# Mutating a minibinder against an ASCH domain protein

The target is an ASCH domain-containing protein from Pseudomonadota, and the sequence shown may be one domain of it. Its binding site consists mostly of loops, where arginines and lysines lie among glycines, threonines and a few hydrophobic side chains.

Target sequence: MNKRSILTSPLPTKALSIRQPWAWLIVQGFKDIENRTWSTKHRGPTLIHASKGITRQEYEDVADFVRNLNRADFLTGNEAAPIVLPALEELQRGGIVGVATITDCVPSWAARVSQWHMEGQFGFQITDAKALPFVPCKGALGFFDVPADVLAALREHA

The starting minibinder has 64 residues and meets the site with two helices.

Starting sequence: NNDEFVEIAEEILPELKQMAEVLFEAEDEAEDSDDEDDLEFVLDAMDIVEMLINIVEHYLDDNR

In silico complex, binder last:
């Protein structure tokens, strides 16, 4: 089906590749920081690419981290619903999975601004995250330009 | 000597980008083989190469 959203701005052309399940956590609006060992001046709307590779150990480590966050919310009386990760096999990988806005880059030495900001890493602050229909796309390191055919496919599904 | 280090960075950057291309091919192969040790190696190397590319690009952005 060929659809065009008349209520949204044009899609951005830059993407950032993020490993699952972190990419899912971002596009669903749970995770508001992307951690990197490098800083960036990039700001604004950014496509979220889910990396192809993930080890089962990394998936289980993230599941443990999420479980600890859910427990902390429960123990402090936070009434937010618990985060439930999809199974590893259900996570989409090797393509565009959403869009988000990068608003800031928190220094690696700054006080943590979010439970998602890892000690010793730069934190890219994220707002307005939204899942999009999956479109396969080769990843690249850093912020990269998405090919025109991928952008056309994204516009057709939006 | 700022010019000297800009030239060094300009020599290094294409080598790092070539390494990234090799690592993406290796990622595909490791995923296809379902070998977690090989995949972990590739993913760790990709993280380091990404960091190095960004260090070099940041230096060039500031000094060229």
């Amino acid at each position: 089906m060929n659809k065009r959203s008349i209520l949204t701005s044009p899609l951005p052309t830059k993407a950032l590749s993020i490993r699952q399940p972190w990419a899912w956590l971002i596009v669903q609006g749970f995770k508001d920081i992307e951690n990197r060992t490098w800083s960036t001046k990039h700001r604004g709307p950014t496509l979220i690419h889910a990396s192809k590779g993930i080890t089962r150990q990394e998936y289980e480590d993230v599941a443990d981290f999420v479980r600890n966050l859910n427990r902390a919310d429960f123990l402090t009386g936070n009434e937010a619903a618990p985060i439930v990760l999809p199974a590893l096999e259900e996570l989409q990988r090797g393509g565009i999975v959403g869009v988000a806005t990068i608003t800031d880059c928190v220094p690696s030495w700054a006080a943590r601004v979010s439970q998602w900001h890892m000690e010793g890493q730069f934190g890219f602050q994220i707002t307005d995250a939204k899942a999009l229909p999956f479109v396969p796309c080769k990843g690249a390191l850093g912020f990269f330009d998405v090919p025109a055919d991928v952008l056309a496919a994204l516009r057709e599904h939006a | 000597n700022n010019d000297e280090f800009v030239e060094i960075a300009e020599e290094i950057l294409p080598e790092l980008k070539q390494m990234a291309e090799v690592l993406f091919e290796a990622e595909d192969e490791a995923e296809d083989s379902d070998d977690e040790d090989d995949l972990e190696f590739v993913l760790d190397a990709m993280d380091i190469v990404e960091m190095l590319i960004n260090i070099v690009e940041h230096y060039l952005d500031d000094n060229r």

All structures and binding outcomes here come from computation, not measurement. Each design mutates the incumbent, meaning the best binder so far, and mutations always refer to binder residues.

## Helix 2 and its neighbors on helix 1

What does Glu50Ala do in the middle of helix 2?

Prediction: It is predicted to impair binding severely. In the incumbent, Glu50 forms a salt bridge with target Arg36, hydrogen bonds to target Trp38 and the Gly142 backbone, and rests against target Leu141. Alanine has neither the charge nor the reach for this, which may explain why no reliable bound arrangement emerges.

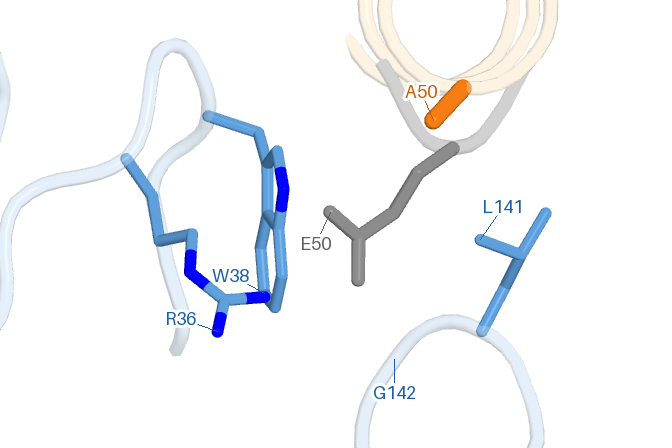
Glu50Ala, with the old side chain in gray, the new one in orange, and target Arg36, Trp38, Leu141 and Gly142 in blue. Here and below, any dashes link polar atoms that lie close in one sampled model; the text follows the consensus of the predictions, so the two can differ.

How does Glu36His, near the start of helix 2, fare?

Prediction: Predicted affinity falls sharply. Binder Glu36 lies against target Thr55 and Arg56 and hydrogen bonds to the latter's backbone. A carboxylate suits backbone amides at the start of a target helix, and histidine may be a poor substitute, though its placement is too uncertain to tell.

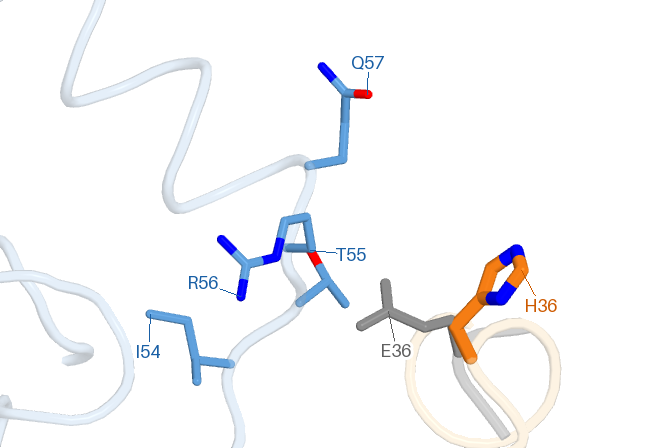
Glu36His beside target Ile54, Thr55, Arg56 and Gln57.

What happens with Glu27Asp + Leu43Arg + Asn54Asp?

Prediction: The design is predicted to bind far worse, and its position on the target is unresolved. In the incumbent, Glu27 on helix 1 hydrogen bonds to the target's Gly53 backbone. On helix 2, Leu43 touches target Arg19 and Gly53, and Asn54 touches target Trp38. An arginine beside target Arg19 could be repelled, but this design cannot separate the three effects.

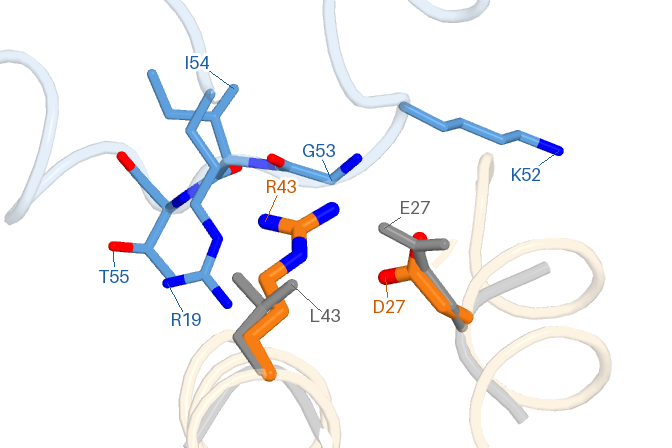
Leu43Arg + Glu27Asp, laid onto the incumbent's pose near target Arg19, Lys52 and Gly53.

What about Glu36Lys + Leu39Phe + Leu43Asp, along one face of helix 2?

Prediction: Together they are predicted to diminish binding greatly. Binder Glu36 and Leu39 originally meet target Thr55, while Leu43 covers target Gly53. The mutations reverse a charge, add a bulky ring and put an acid in place of a nonpolar contact. Any could be responsible, and there is no dependable complex to inspect.

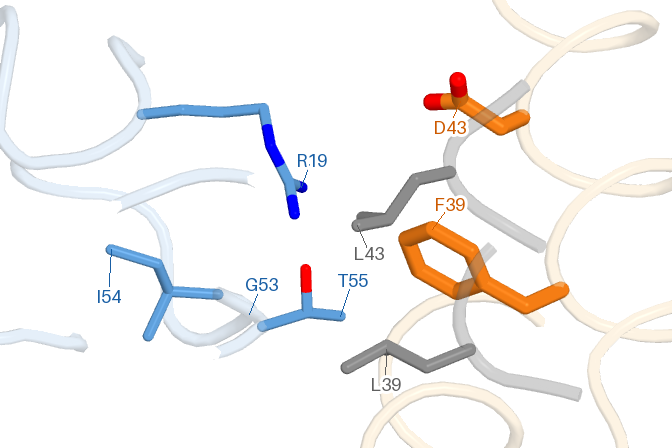
Leu43Asp + Leu39Phe with target Arg19, Gly53, Ile54 and Thr55.

## Around the target's Trp38 and Leu141

What does Asn54Asp do by itself?

Prediction: It is predicted to be strongly deleterious. Binder Asn54 sits against target Trp38, and aspartate keeps its size while adding a charge. No trustworthy pose results, so it is only an inference that a carboxylate on so short a side chain fits poorly beside the ring. This mutation could account for the earlier triple design that contains it.

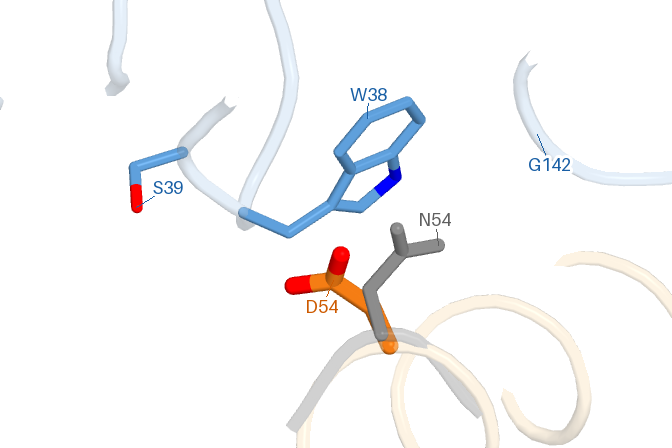
Asn54Asp near target Trp38, Ser39 and Gly142.

How does Phe24Tyr + Asp28Ser + Asn54Ile compare with the incumbent?

Prediction: It is predicted to bind much worse, and cannot be placed with confidence. On helix 1, Phe24 originally covers target Gly139, Ala140 and Leu141, and Asp28 pairs with target Lys52. Serine cannot keep that salt bridge, tyrosine adds a hydroxyl at a largely nonpolar patch, and isoleucine replaces the amide beside target Trp38. Their separate costs are unknown.

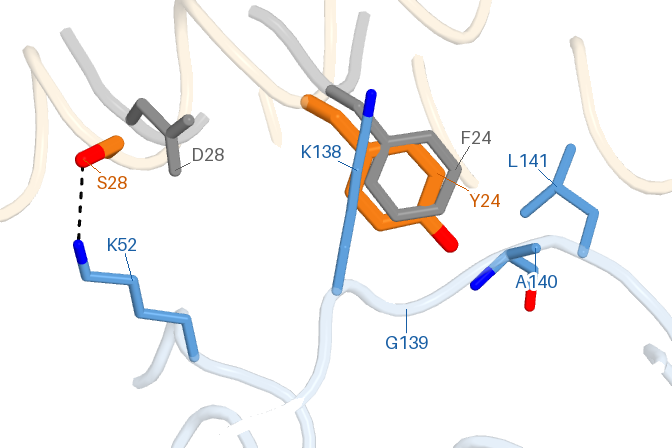
Phe24Tyr + Asp28Ser with target Lys52 and the loop from Lys138 to Leu141.

What is the effect of Asn54Glu?

Prediction: It is predicted to improve binding, and this design becomes the incumbent. Glutamate lies against target Trp38 just as asparagine does, so the contacts do not explain the gain. Since aspartate has the opposite effect, charge alone is not the answer. The extra methylene may allow packing against the ring while carrying the carboxylate farther out.

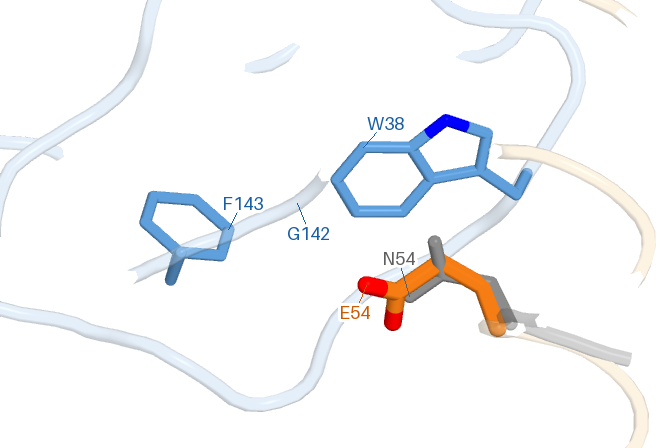
Asn54Glu beside target Trp38, Gly142 and Phe143.

## The target's Arg19 and the stretch from Lys52 to Arg56

What follows from Glu31Asp + Glu36Asp + Leu43Met?

Prediction: Predicted affinity falls. Binder Asp31 keeps the helix 1 salt bridge to target Arg93 and touches target Lys52. Met43 retains leucine's contacts and adds target Ile54. However, the shorter Asp36 only grazes target Thr55 and Arg56, losing the backbone hydrogen bond, and binder Leu39 loses target Thr55. Loosening at this end may outweigh the gains, though no single mutation is isolated.

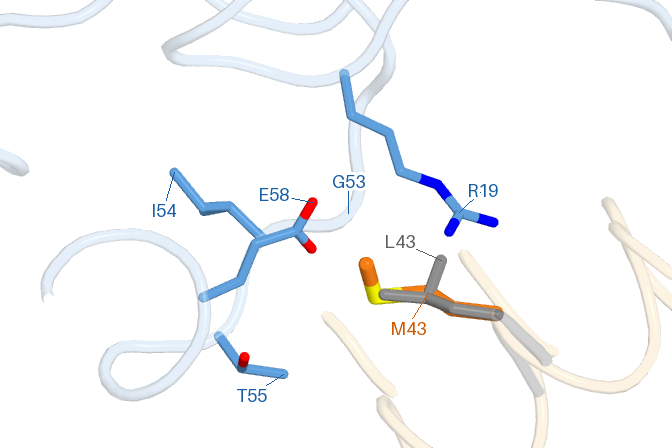
Leu43Met among target Arg19, Gly53, Ile54, Thr55 and Glu58.

How does the binder respond to Leu43Val + Ile53Pro + Asp62Ser?

Prediction: The set is predicted to impair binding greatly, leaving no convincing bound structure. Valine has less reach than leucine toward target Arg19 and Gly53, and serine cannot replace Asp62's salt bridge to target Lys41. Binder Ile53 only brushes target Leu141, but proline there could distort helix 2, which carries much of the interface.

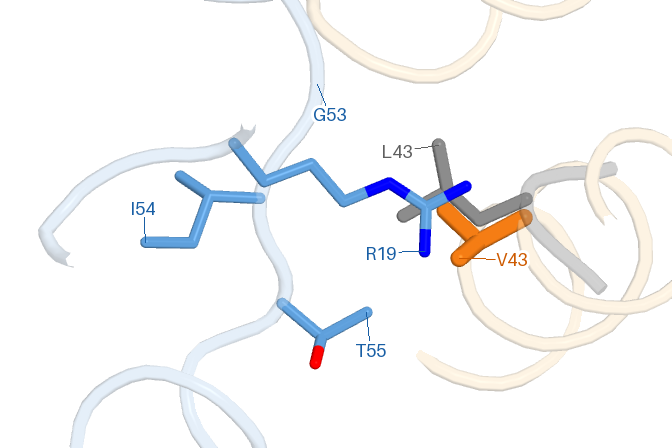
Leu43Val, laid onto the incumbent's pose beside target Arg19, Gly53, Ile54 and Thr55.

What comes of Asp28Asn + Glu36Ile + Leu39Val?

Prediction: This design is predicted to bind far worse. It removes the charge that pairs with target Lys52 and the carboxylate at the target's Arg56 backbone, and shortens the side chain against target Thr55. Isoleucine and valine, being beta-branched, also favor helices less than the residues they replace. These remain possible causes, since the new geometry is uncertain.

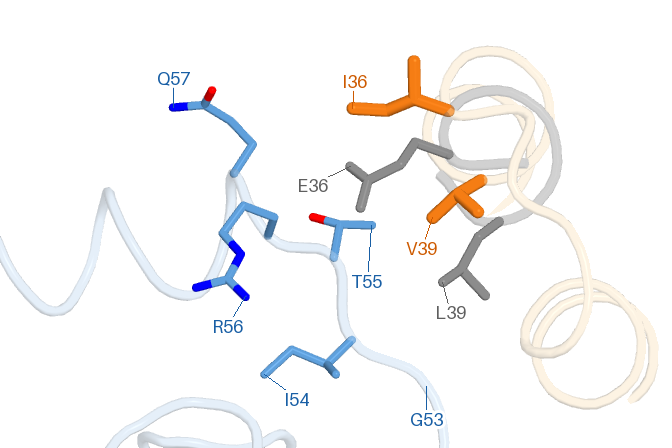
Glu36Ile + Leu39Val along the target stretch from Gly53 to Gln57.

## Target Thr37, Thr55 and the binder's outlying positions

What does Glu4Pro + Met51His change?

Prediction: The pair is predicted to diminish binding. His51 on helix 2 keeps methionine's contact with target Thr37 and adds a hydrogen bond to it, while binder position 4 has no lasting target contact either way. The contacts do not explain the loss. Proline might disturb the start of helix 1, or histidine might cost more to desolvate.

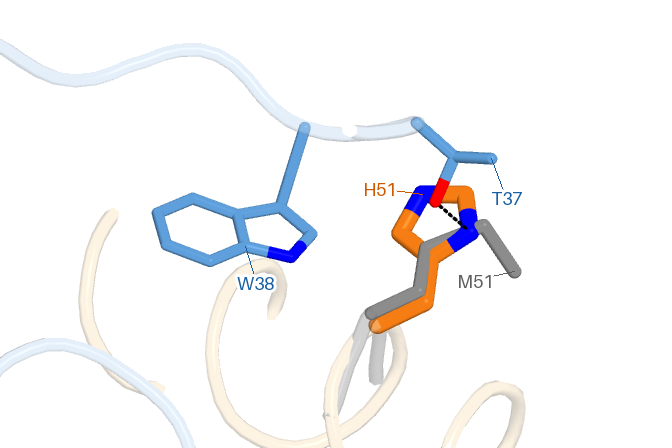
Met51His next to target Thr37 and Trp38.

Where does Val22Ile + Ile55Thr leave the design?

Prediction: The combination is predicted to be neutral and is not kept. These positions, one on each helix, make no persistent contact with the target before or after, which probably explains their tolerance.

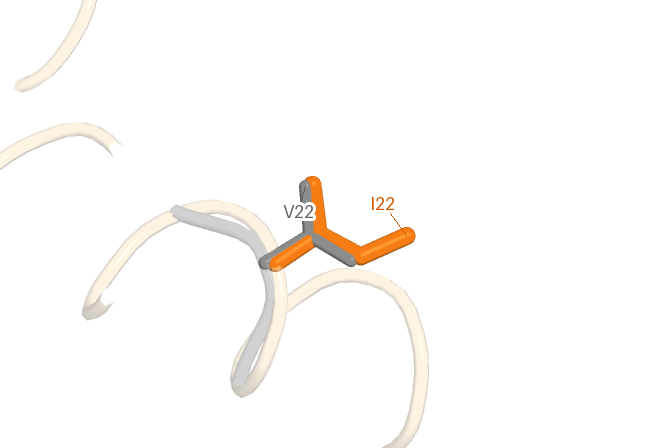
Val22Ile, with no target residue near enough to be drawn.

What does Glu36Ala do?

Prediction: Predicted affinity falls steeply. Alanine scarcely reaches target Thr55 and loses both the packing and the backbone hydrogen bond at target Arg56. With small alanine and larger histidine each costly alone, the missing carboxylate is a likelier cause than crowding.

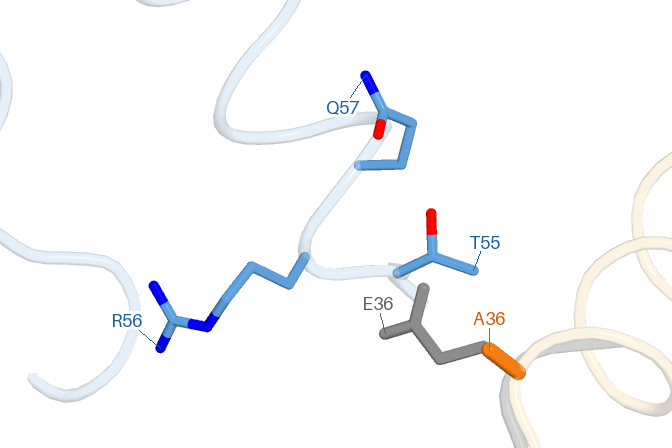
Glu36Ala facing target Thr55, Arg56 and Gln57.

How does Met51His + Glu57Lys turn out?

Prediction: It is predicted to bind about as well as the incumbent, which stays. His51 again hydrogen bonds to target Thr37, and now touches target Trp38 too. Farther along helix 2, Lys57 skims target Phe143, whereas glutamate has no regular partner. The two effects may be small or may cancel, and added contacts do not guarantee a predicted gain.

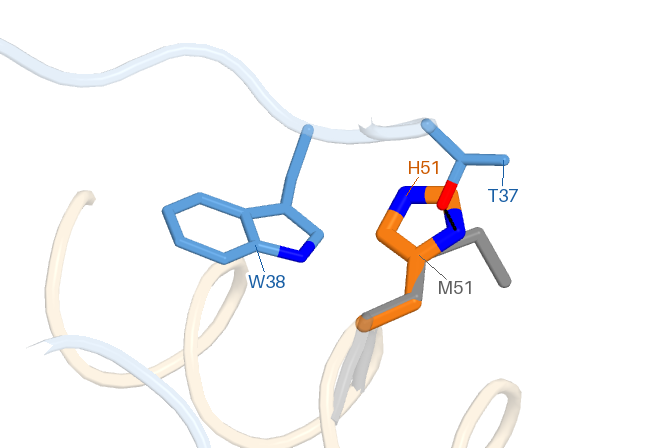
Met51His with target Thr37 and Trp38.

## The target loops around Ala140 and Thr40

What happens with Phe24Leu + Glu36Asp + His58Asn?

Prediction: The combination is predicted to boost binding, and all three mutations join Glu54 in the incumbent. Late in helix 2, Asn58 hydrogen bonds to the target's Ser39 backbone, where histidine only grazes the loop. Binder Leu39 also gains contact with target Ile54. Yet Leu24 keeps only target Ala140 of phenylalanine's partners, and Asp36 again loses its hold on target Thr55 and Arg56. The new hydrogen bond may help, but the credit belongs to the set.

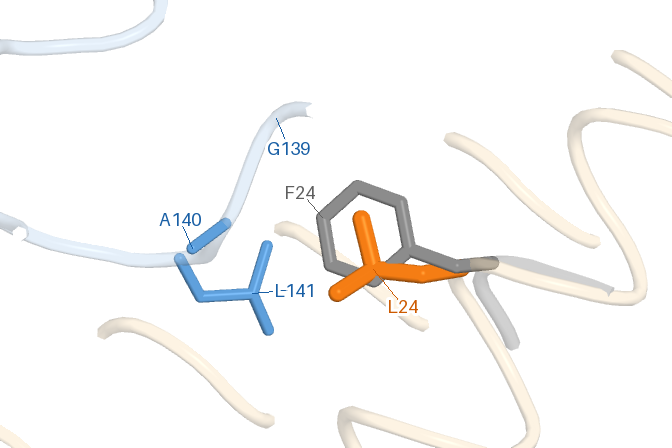
Phe24Leu beside target Gly139, Ala140 and Leu141.

What is the effect of Glu57Lys + Asn58Met?

Prediction: Predicted affinity rises, and both mutations are carried forward. Lys57 hydrogen bonds to the target's Phe143 backbone, which glutamate does not engage. Met58 trades the bond to target Ser39 for packing against target Thr40 and Lys41. Elsewhere, binder Leu24, Met51 and Glu54 gain contacts with target Gly139, Trp38 and Gly142, respectively. The long, flexible side chains may seat the helix more closely. Lys57 also appears in a neutral design, so its own share is unclear.

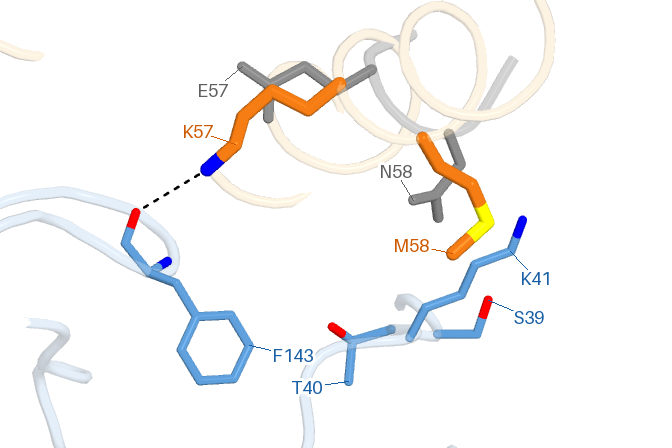
Asn58Met + Glu57Lys with target Ser39, Thr40, Lys41 and Phe143.

## The binder's helix 1 edge

What does Ser33Gln do?

Prediction: It is predicted to be neutral, and the incumbent keeps serine. Neither side chain makes sustained contact with the target from this end of helix 1, so exchanging one polar group for another probably matters little.

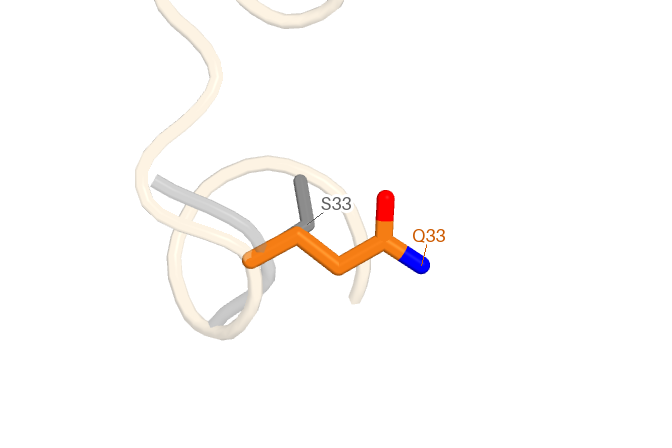
Ser33Gln, with no target residue close enough to be shown.

## The whole interface

The best design overall carries Phe24Leu + Glu36Asp + Asn54Glu + Glu57Lys + His58Met. It is predicted to bind far better than the starting design, and its interface is modelled with confidence.

Final sequence: NNDEFVEIAEEILPELKQMAEVLLEAEDEAEDSDDDDDLEFVLDAMDIVEMLIEIVKMYLDDNR

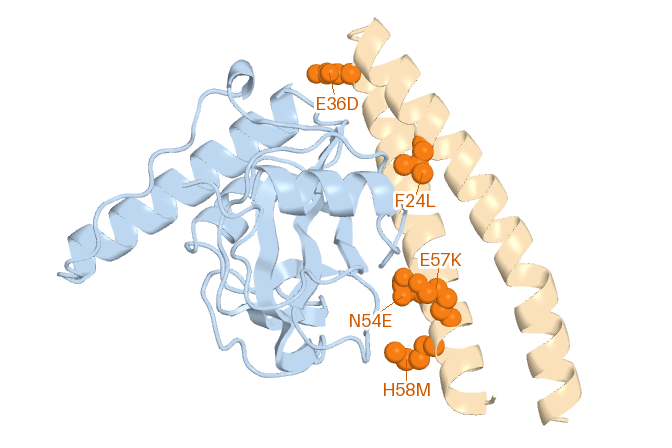
The final complex, with the target in pale blue, the binder in pale orange and the side chains that differ from the start as orange spheres.

What does this target want from a binder?

The predictions favor acidic side chains facing the site's basic ones. Binder Asp28, Glu31, Asp47, Glu50 and Asp62 pair with target Lys52, Arg93, Arg19, Arg36 and Lys41, respectively, although only Glu50 among them is tested alone. Single mutations also point to positions 36 and 54. Position 36 favors an acid, and even the shorter aspartate reaches the target's Arg56 backbone in the final model. Position 54 favors glutamate, which in that model lies against target Trp38 and hydrogen bonds to the target's Phe143 backbone.

Between the charges, the favored design has nonpolar side chains: binder Ala20, Met46 and Val49 around target Leu141, Leu24 at target Gly139, Leu39 and Leu43 at target Gly53, and Met51 at target Thr37 and Trp38. Binder Lys57 and Met58 are favored as a pair, offering a hydrogen bond donor and flexible packing to the nearby target loops.

The predictions argue against alanine at binder position 50, alanine or histidine at 36, and aspartate at 54. Less directly, because the evidence comes from combined mutations, they discourage prolines in the helices, charged or shorter residues at 43, and removing the acids at 28 and 62.